The site on ribosome-binding factor A from a Planctomycetota bacterium poses a mixed chemical problem. Acidic loop side chains lie beside nonpolar helical residues, so a binder must cover a greasy surface while compensating polar groups for the water it displaces.

Target sequence: MGERNNRRPDRKTLQLCKQVQHALTFALPETGSDSLLDAYIDEVQPAPDASRLLVSVRTQGDPLEVMQALHANTSRLRSAVAEAITRRKAPELAFQVL

Starting antibody Fv: VH: QVQLQESGPGLVKPSETLSLTCTVSGFSVKSYRLHWVRQAPGKGLEWLGVIPPGGYTSYNTPFTSRLTISVDTSKNQFSLKLSSVTAADTAVYYCARVRKGYFDHWGQGTLVTVSS VL: EIVLTQSPDFQSVTPKEKVTITCRASQSVKNFLHWYQQKPDQSPKLLIKHAKTLESGIPSRFSGSGSGTDFTLTINSLEAEDAATYYCQQRKGYRSTFGQGTKLEIK

Co-folded model of the target and the binder:
Amino acid sequence: MGERNNRRPDRKTLQLCKQVQHALTFALPETGSDSLLDAYIDEVQPAPDASRLLVSVRTQGDPLEVMQALHANTSRLRSAVAEAITRRKAPELAFQVL
Amino acid sequence: QVQLQESGPGLVKPSETLSLTCTVSGFSVKSYRLHWVRQAPGKGLEWLGVIPPGGYTSYNTPFTSRLTISVDTSKNQFSLKLSSVTAADTAVYYCARVRKGYFDHWGQGTLVTVSS
Amino acid sequence: EIVLTQSPDFQSVTPKEKVTITCRASQSVKNFLHWYQQKPDQSPKLLIKHAKTLESGIPSRFSGSGSGTDFTLTINSLEAEDAATYYCQQRKGYRSTFGQGTKLEIK
């Protein structure tokens, strides 16, 4: 069955994305990375659902440095998300720098 | 050319609210971390707070109950409101932009006097 | 909260002398320590970023050193226009603090 009924994410998933964006916004400055200080979370989206989220990051700095810093701090960032949400398991996080 | 310019009343009565606006050019207020810093006459620099692009402000501890920093993206401005002022709030107020943890551009400063 | 303590608070200095100003942090700030110069009736001006890196346009007689908790600003061969108040500043996350300032006057 090939047709994907790809409707808008449900309300719980959108709320999760807002919670994750809030948690990451406060966690970025605490990583100790100057590259992440110049970055901010633009949007968090399901990719494709609540188990894995796409985090879109913007910066006025070097996107490569930001991506490297995000990768270096992924465990810390995911832990911050886990502390902020009520789910039994934190979603996986994928990053893109816009 | 990056520029920041403070504006607002130079005189505020005790117990009222001090309100200042910073107008910027050469960059967008929605893309940078924006700070307020003040300096009482003859005294040192005192950091007041920041509004980062996500809008989640952080305030210096003594000011958390009295200070509001906000942004108006349509006017490319950000503002400071400090409620319940006293003579101790008399100072030069600076708006400033931060990159990589340091203040790279400052406004010229505006003196606000709190007096009856 | 991180407290920055500068020394001295005030120093009267002679032109062409070497001047040293210190900044001590109450806990480690790594290299996230920056120096500013402020002349009377002017906004602060960035001199040195990340403890040691001279900002573009700042004369080479200015230098910075240190890491962790102990930092030094040095002015080699002081000039008259260097009479000013100097501040150190640190950041932790988005938050910042300033040292109390060091005022230099020319004898």

Structures and outcomes were computed rather than measured, with each binding change reflecting how a predictive model rated the variant's interface. Numbering is sequential along each chain, and residues without a chain label belong to the target. Each step was made from and compared with the reference, the best design so far.

Step 1 made heavy-chain Lys30→Thr/Arg99→Lys. The lysine had no steady target contact, while the arginine formed a salt bridge with Asp38. Predicted affinity decreased. No reliable pose emerged to show why.

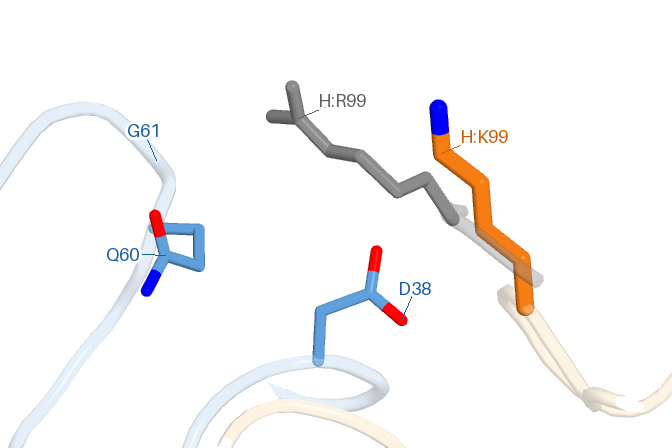
Heavy-chain Arg99→Lys near Asp38 and Gln60, with the old side chain gray, the new one orange and target residues blue. These views use one predicted model apiece and draw its polar contacts as dashes; the text goes by what most predictions agree on, which may be fewer bonds.

Step 2 combined heavy-chain Arg33→Lys/light-chain Asn31→Lys. The arginine bonded to the Leu37 backbone and paired with Asp38; the asparagine made no lasting contact. The variant was predicted to bind far worse. Its placement was uncertain, but conserving charge was apparently insufficient here.

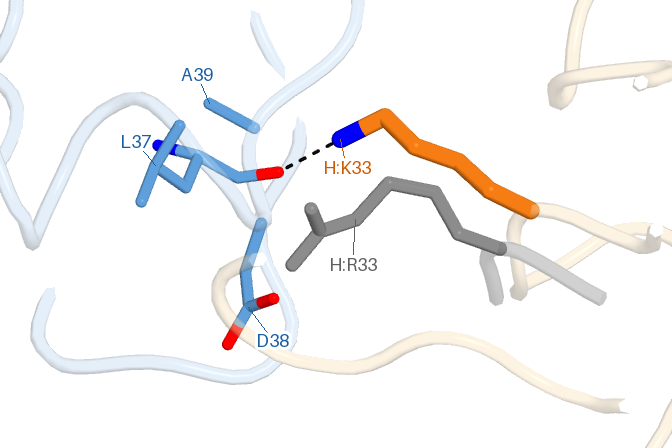
Heavy-chain Arg33→Lys beside Leu37, Asp38 and Ala39.

In step 3, heavy-chain Phe103→Ala/light-chain Phe32→Arg replaced two rings, of which only the second touched the target, at Gly32 and Asp34. This was computed to be strongly unfavorable. No dependable pose resulted, though the alanine may have removed internal support for its loop.

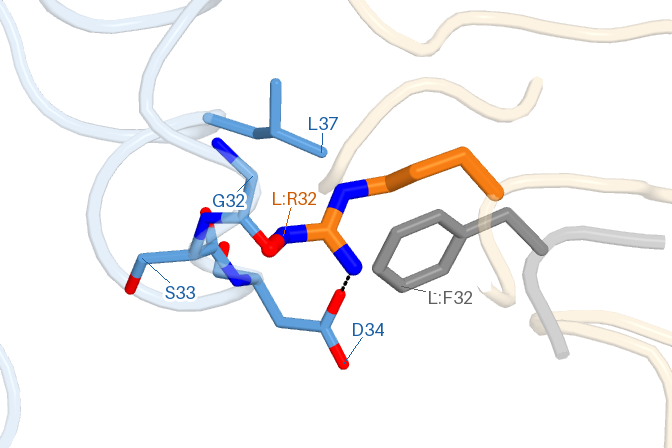
Light-chain Phe32→Arg beside Gly32, Ser33, Asp34 and Leu37.

Step 4, heavy-chain Tyr32→Ser/light-chain Tyr94→Val, changed tyrosines resting against Gln60 and Pro29, respectively. Predicted affinity decreased sharply. The new contacts were unresolved, but smaller side chains plausibly covered less surface.

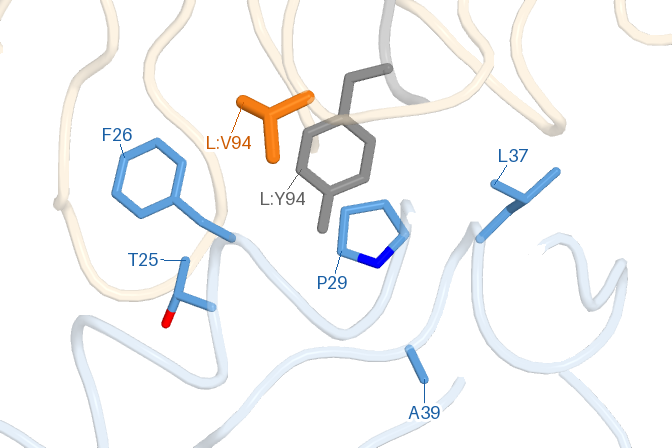
Light-chain Tyr94→Val near Thr25, Phe26 and Pro29.

Step 5 introduced heavy-chain Tyr56→Trp/light-chain Tyr94→Lys. The first tyrosine lay against His22, Thr25 and Phe26, the second against Pro29. The pair was predicted to weaken binding greatly. Without a trustworthy pose, crowding by tryptophan and charge beside a nonpolar patch both remained possible causes.

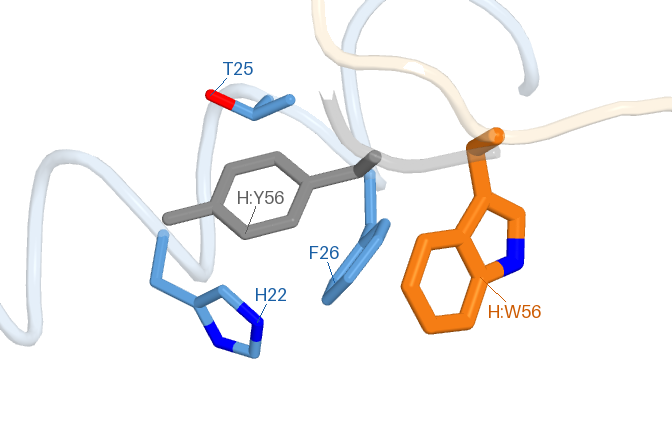
Heavy-chain Tyr56→Trp beside His22, Thr25 and Phe26.

Step 6, heavy-chain Tyr56→Leu/light-chain Gly93→Ser, altered the same helix-facing tyrosine and a glycine that grazed Pro29 and Leu37. The variant was predicted to bind much worse. Its geometry was uncertain; leucine may have substituted poorly for a flat ring, or serine may have restricted the loop.

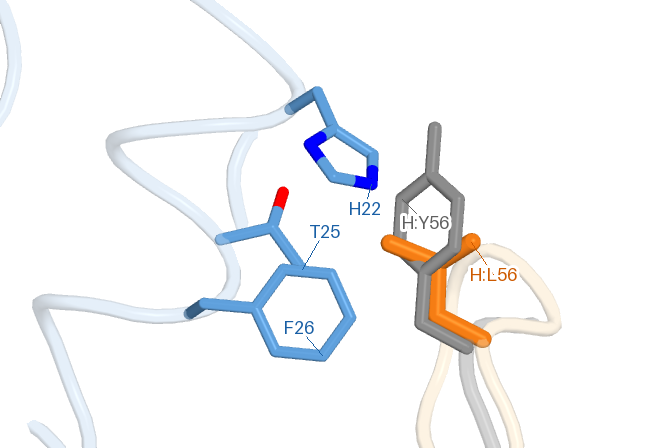
Heavy-chain Tyr56→Leu, laid onto the earlier design's pose, with His22, Thr25 and Phe26.

Step 7 made heavy-chain Ser31→Phe/light-chain Tyr94→Gln, at residues touching Gln60 and Pro29, respectively. The change was computed to be unfavorable. No clear arrangement emerged, although lost aromatic packing could again have contributed.

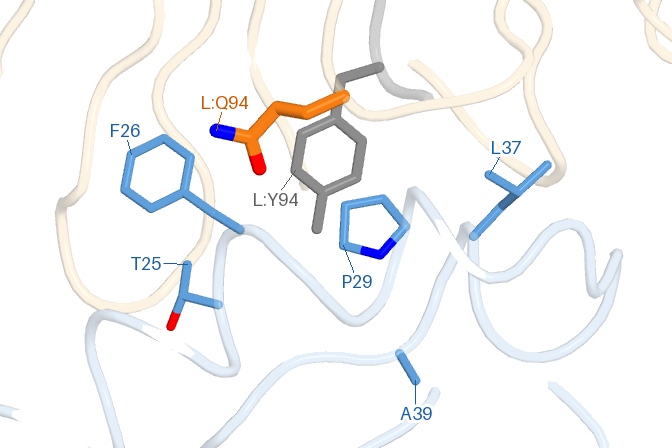
Light-chain Tyr94→Gln near Thr25, Phe26 and Pro29.

Step 8 tested light-chain Phe32→His/Arg91→Lys. The phenylalanine contacted Gly32 and Asp34, while the arginine paired with Asp34 and leaned on Leu37. Predicted affinity decreased. The complex was too uncertain to implicate either mutation.

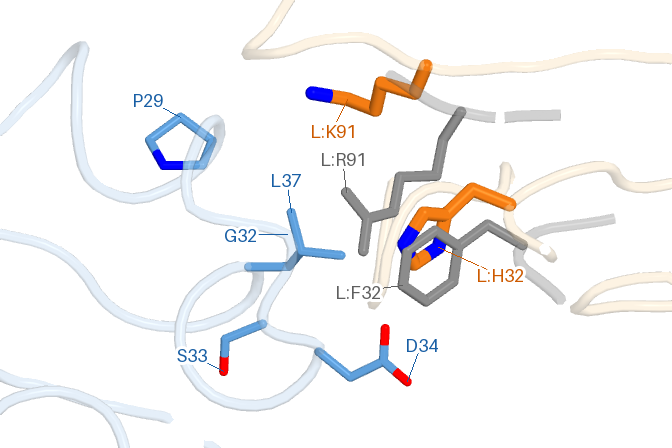
Light-chain Phe32→His/Arg91→Lys near Gly32, Asp34 and Leu37.

Step 9, heavy-chain Lys100→Tyr/light-chain Phe32→Lys, replaced a lysine whose backbone bonded to Asp38 and the ring over Gly32 and Asp34. It was predicted to weaken binding severely. With no settled pose, the cause remained open.

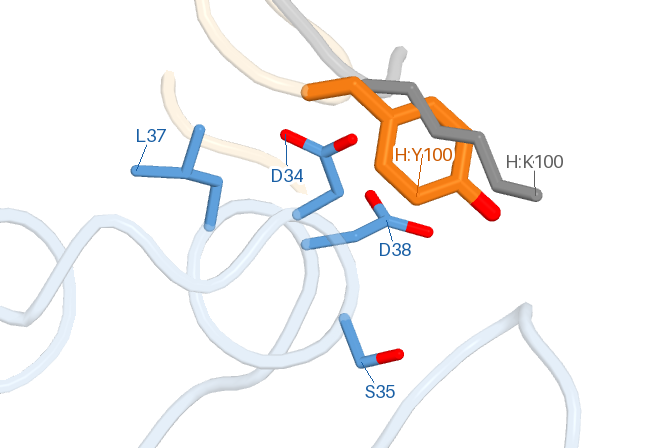
Heavy-chain Lys100→Tyr near Asp34, Leu37 and Asp38.

Step 10 joined heavy-chain Arg99→Tyr/light-chain Phe32→Arg, changing a salt-bridge partner of Asp38 and that same ring. Predicted affinity increased, and the variant became the reference. The tyrosine lay against Asp38 and Gln60. The new arginine bonded to the Gly32 and Ser33 backbones, touched Leu37 and paired with Asp34, while heavy-chain Tyr56 gained contact with Gln21. Arginine's multiple hydrogen-bond donors probably suited this acidic loop, although step 3 showed that the accompanying mutation mattered.

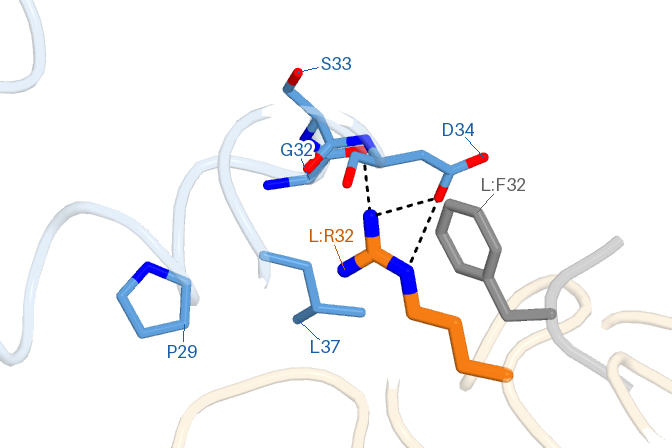
Light-chain Phe32→Arg with Gly32, Ser33, Asp34 and Leu37.

Step 11 made heavy-chain Arg33→Lys/Pro52→Leu. The arginine now bonded to the backbone from Leu37 to Ala39, and the proline met Thr25 and Phe26. The pair was computed to be favorable and was retained. Lysine kept the Leu37 bond, leucine only brushed the helix, and light-chain Arg32 lost its salt bridge. However, light-chain Tyr94 gained packing and a hydrogen bond to the backbone at Thr25, suggesting a useful shift in fit that step 2 may have lacked.

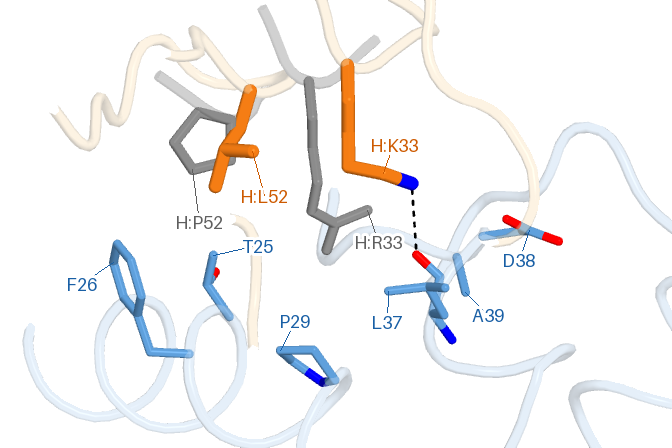
Heavy-chain Arg33→Lys/Pro52→Leu near Thr25, Phe26, Leu37 and Asp38.

Step 12 tested heavy-chain Lys100→Asn/light-chain Tyr94→Phe. The lysine's backbone bonded to Asp38; the tyrosine bonded to Thr25 and also covered Phe26, Pro29 and Leu37. Predicted affinity decreased steeply. The pose was unreliable, but losing the tyrosine hydroxyl may have cost the Thr25 bond.

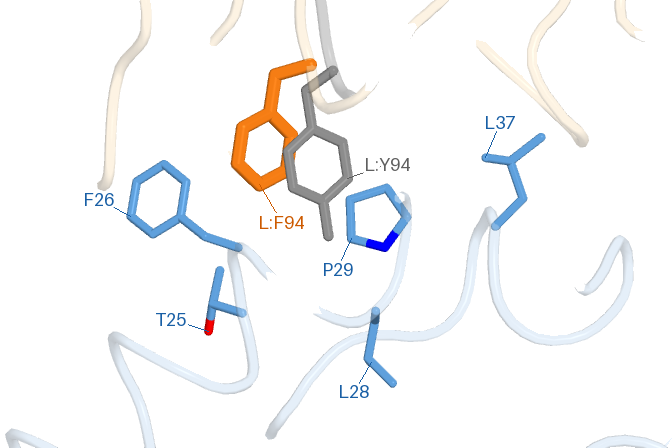
Light-chain Tyr94→Phe near Thr25, Phe26, Pro29 and Leu37.

Step 13, heavy-chain Tyr99→Arg/light-chain Asn31→Lys, changed a tyrosine resting on Asp38 and an asparagine without steady contact. The variant was predicted to bind better and became the reference. The restored arginine formed a salt bridge with Asp38, which heavy-chain Lys100 now also pressed against. The new lysine found no stable partner, though added positive charge may have suited the acidic surface in this background, unlike in step 2.

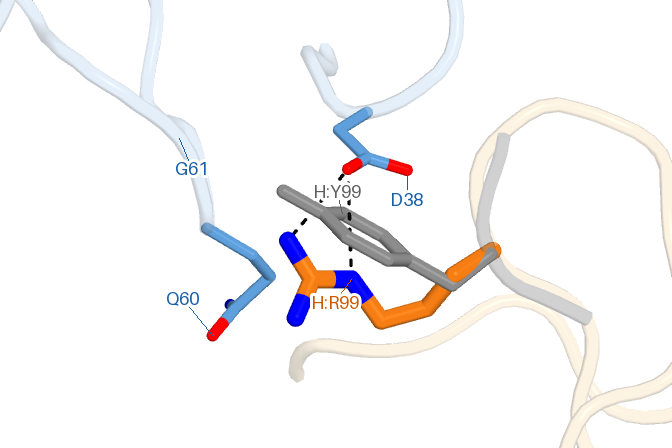
Heavy-chain Tyr99→Arg beside Asp38 and Gln60.

Step 14 introduced heavy-chain Lys33→Asp/Lys100→Asn. The first lysine bonded to the Leu37 and Ala39 backbones, and the second contacted Asp38. This was predicted to weaken binding. Aspartate made no steady contact, asparagine kept only the backbone bond to Asp38, and light-chain Arg91 lost contacts with Pro29 and Leu37. A carboxylate cannot donate hydrogen bonds to backbone carbonyls and was probably repelled by Asp38.

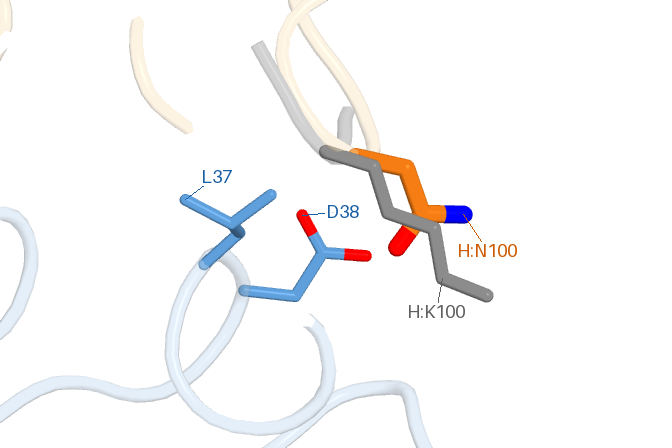
Heavy-chain Lys100→Asn beside Leu37 and Asp38.

In step 15, heavy-chain Arg99→Leu/light-chain Lys92→His replaced the arginine paired with Asp38 and a lysine skimming Glu30. Predicted affinity was essentially unchanged, and the reference stood. Leucine met Gln60, histidine had no steady contact, and some contacts elsewhere lapsed. A new bond from heavy-chain Lys33 to the Asp38 backbone may have offset the losses.

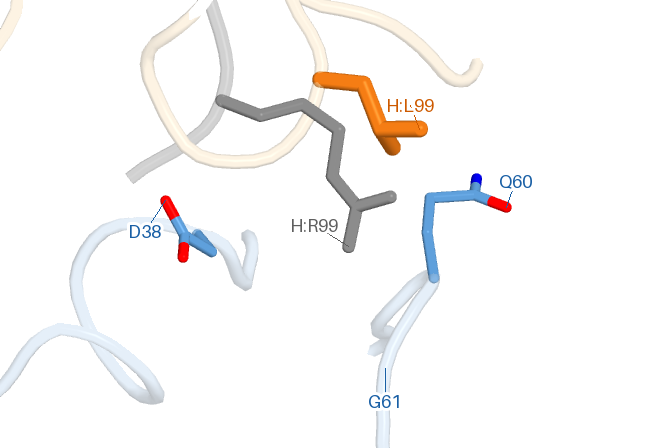
Heavy-chain Arg99→Leu beside Asp38 and Gln60.

Step 16 made heavy-chain Arg99→Gln/light-chain Tyr94→Arg, changing the same Asp38 partner and the ring over Thr25, Phe26 and Pro29. The result was computed to be highly unfavorable. No credible pose emerged, but the tolerated loss of the salt bridge in step 15 made the tyrosine mutation the likelier cause.

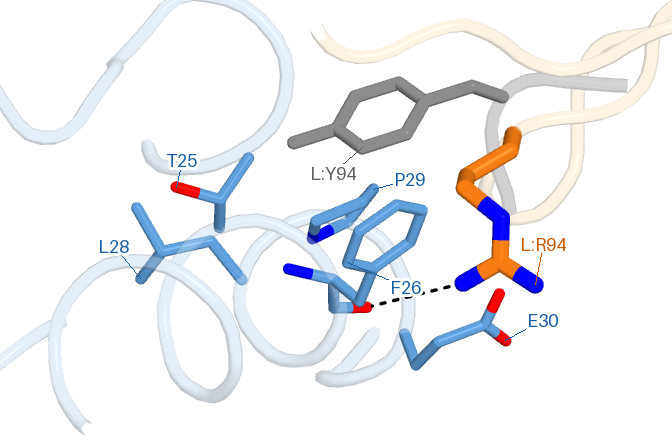
Light-chain Tyr94→Arg near Thr25, Phe26 and Pro29.

Step 17 tested light-chain Arg91→Ile/Arg95→Ile. The first arginine bonded to the Pro29 backbone and touched Leu37; the second had no lasting contact. The pair was predicted to strengthen binding and was kept. Neither isoleucine steadily touched the target, and light-chain Arg32 gained packing on Leu37 while several other contacts disappeared. These changes did not clearly explain the gain.

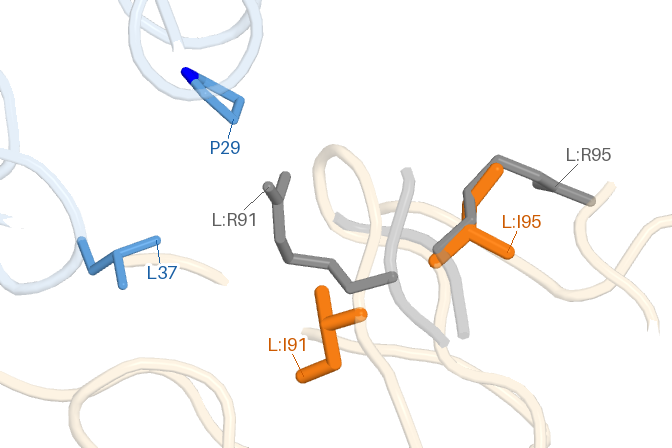
Light-chain Arg91→Ile/Arg95→Ile with Pro29 and Leu37.

The step 17 design was the best overall and was predicted to bind far better than the start, with a confidently modelled interface. It carried heavy-chain Arg33→Lys/Pro52→Leu and light-chain Asn31→Lys/Phe32→Arg/Arg91→Ile/Arg95→Ile.

Final sequence: VH: QVQLQESGPGLVKPSETLSLTCTVSGFSVKSYKLHWVRQAPGKGLEWLGVILPGGYTSYNTPFTSRLTISVDTSKNQFSLKLSSVTAADTAVYYCARVRKGYFDHWGQGTLVTVSS VL: EIVLTQSPDFQSVTPKEKVTITCRASQSVKKRLHWYQQKPDQSPKLLIKHAKTLESGIPSRFSGSGSGTDFTLTINSLEAEDAATYYCQQIKGYISTFGQGTKLEIK

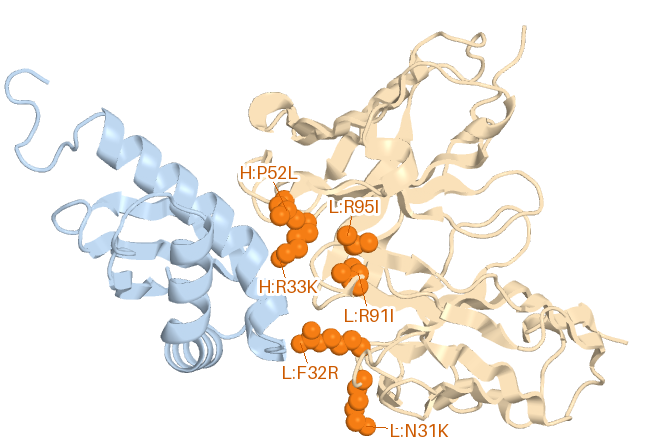
The final complex, with the target pale blue, the binder pale orange and side chains that differ from the start as orange spheres.

Because every step paired two mutations, preferences at single positions remained inferences. Along the acidic stretch, the predictions favored cationic hydrogen-bond donors: light-chain Arg32 for Asp34 and the Gly32 and Ser33 backbones, and heavy-chain Lys33 for the Leu37 and Ala39 backbones. Asp38 was held by the heavy-chain Lys100 backbone and by heavy-chain Arg99, a position that also accommodated tyrosine or leucine. Heavy-chain Ser31 and Tyr32 engaged Gln60, and heavy-chain Pro53 met Tyr40.

On the helical surface, the predictions favored tyrosines: heavy-chain Tyr56 over Gln21, His22, Thr25 and Phe26, and light-chain Tyr94 over Thr25, Phe26 and Pro29, with its bond to the Thr25 backbone. They disfavored every variant that replaced either tyrosine, even with another aromatic residue, as well as those that replaced heavy-chain Lys100 or put an acid at heavy-chain position 33.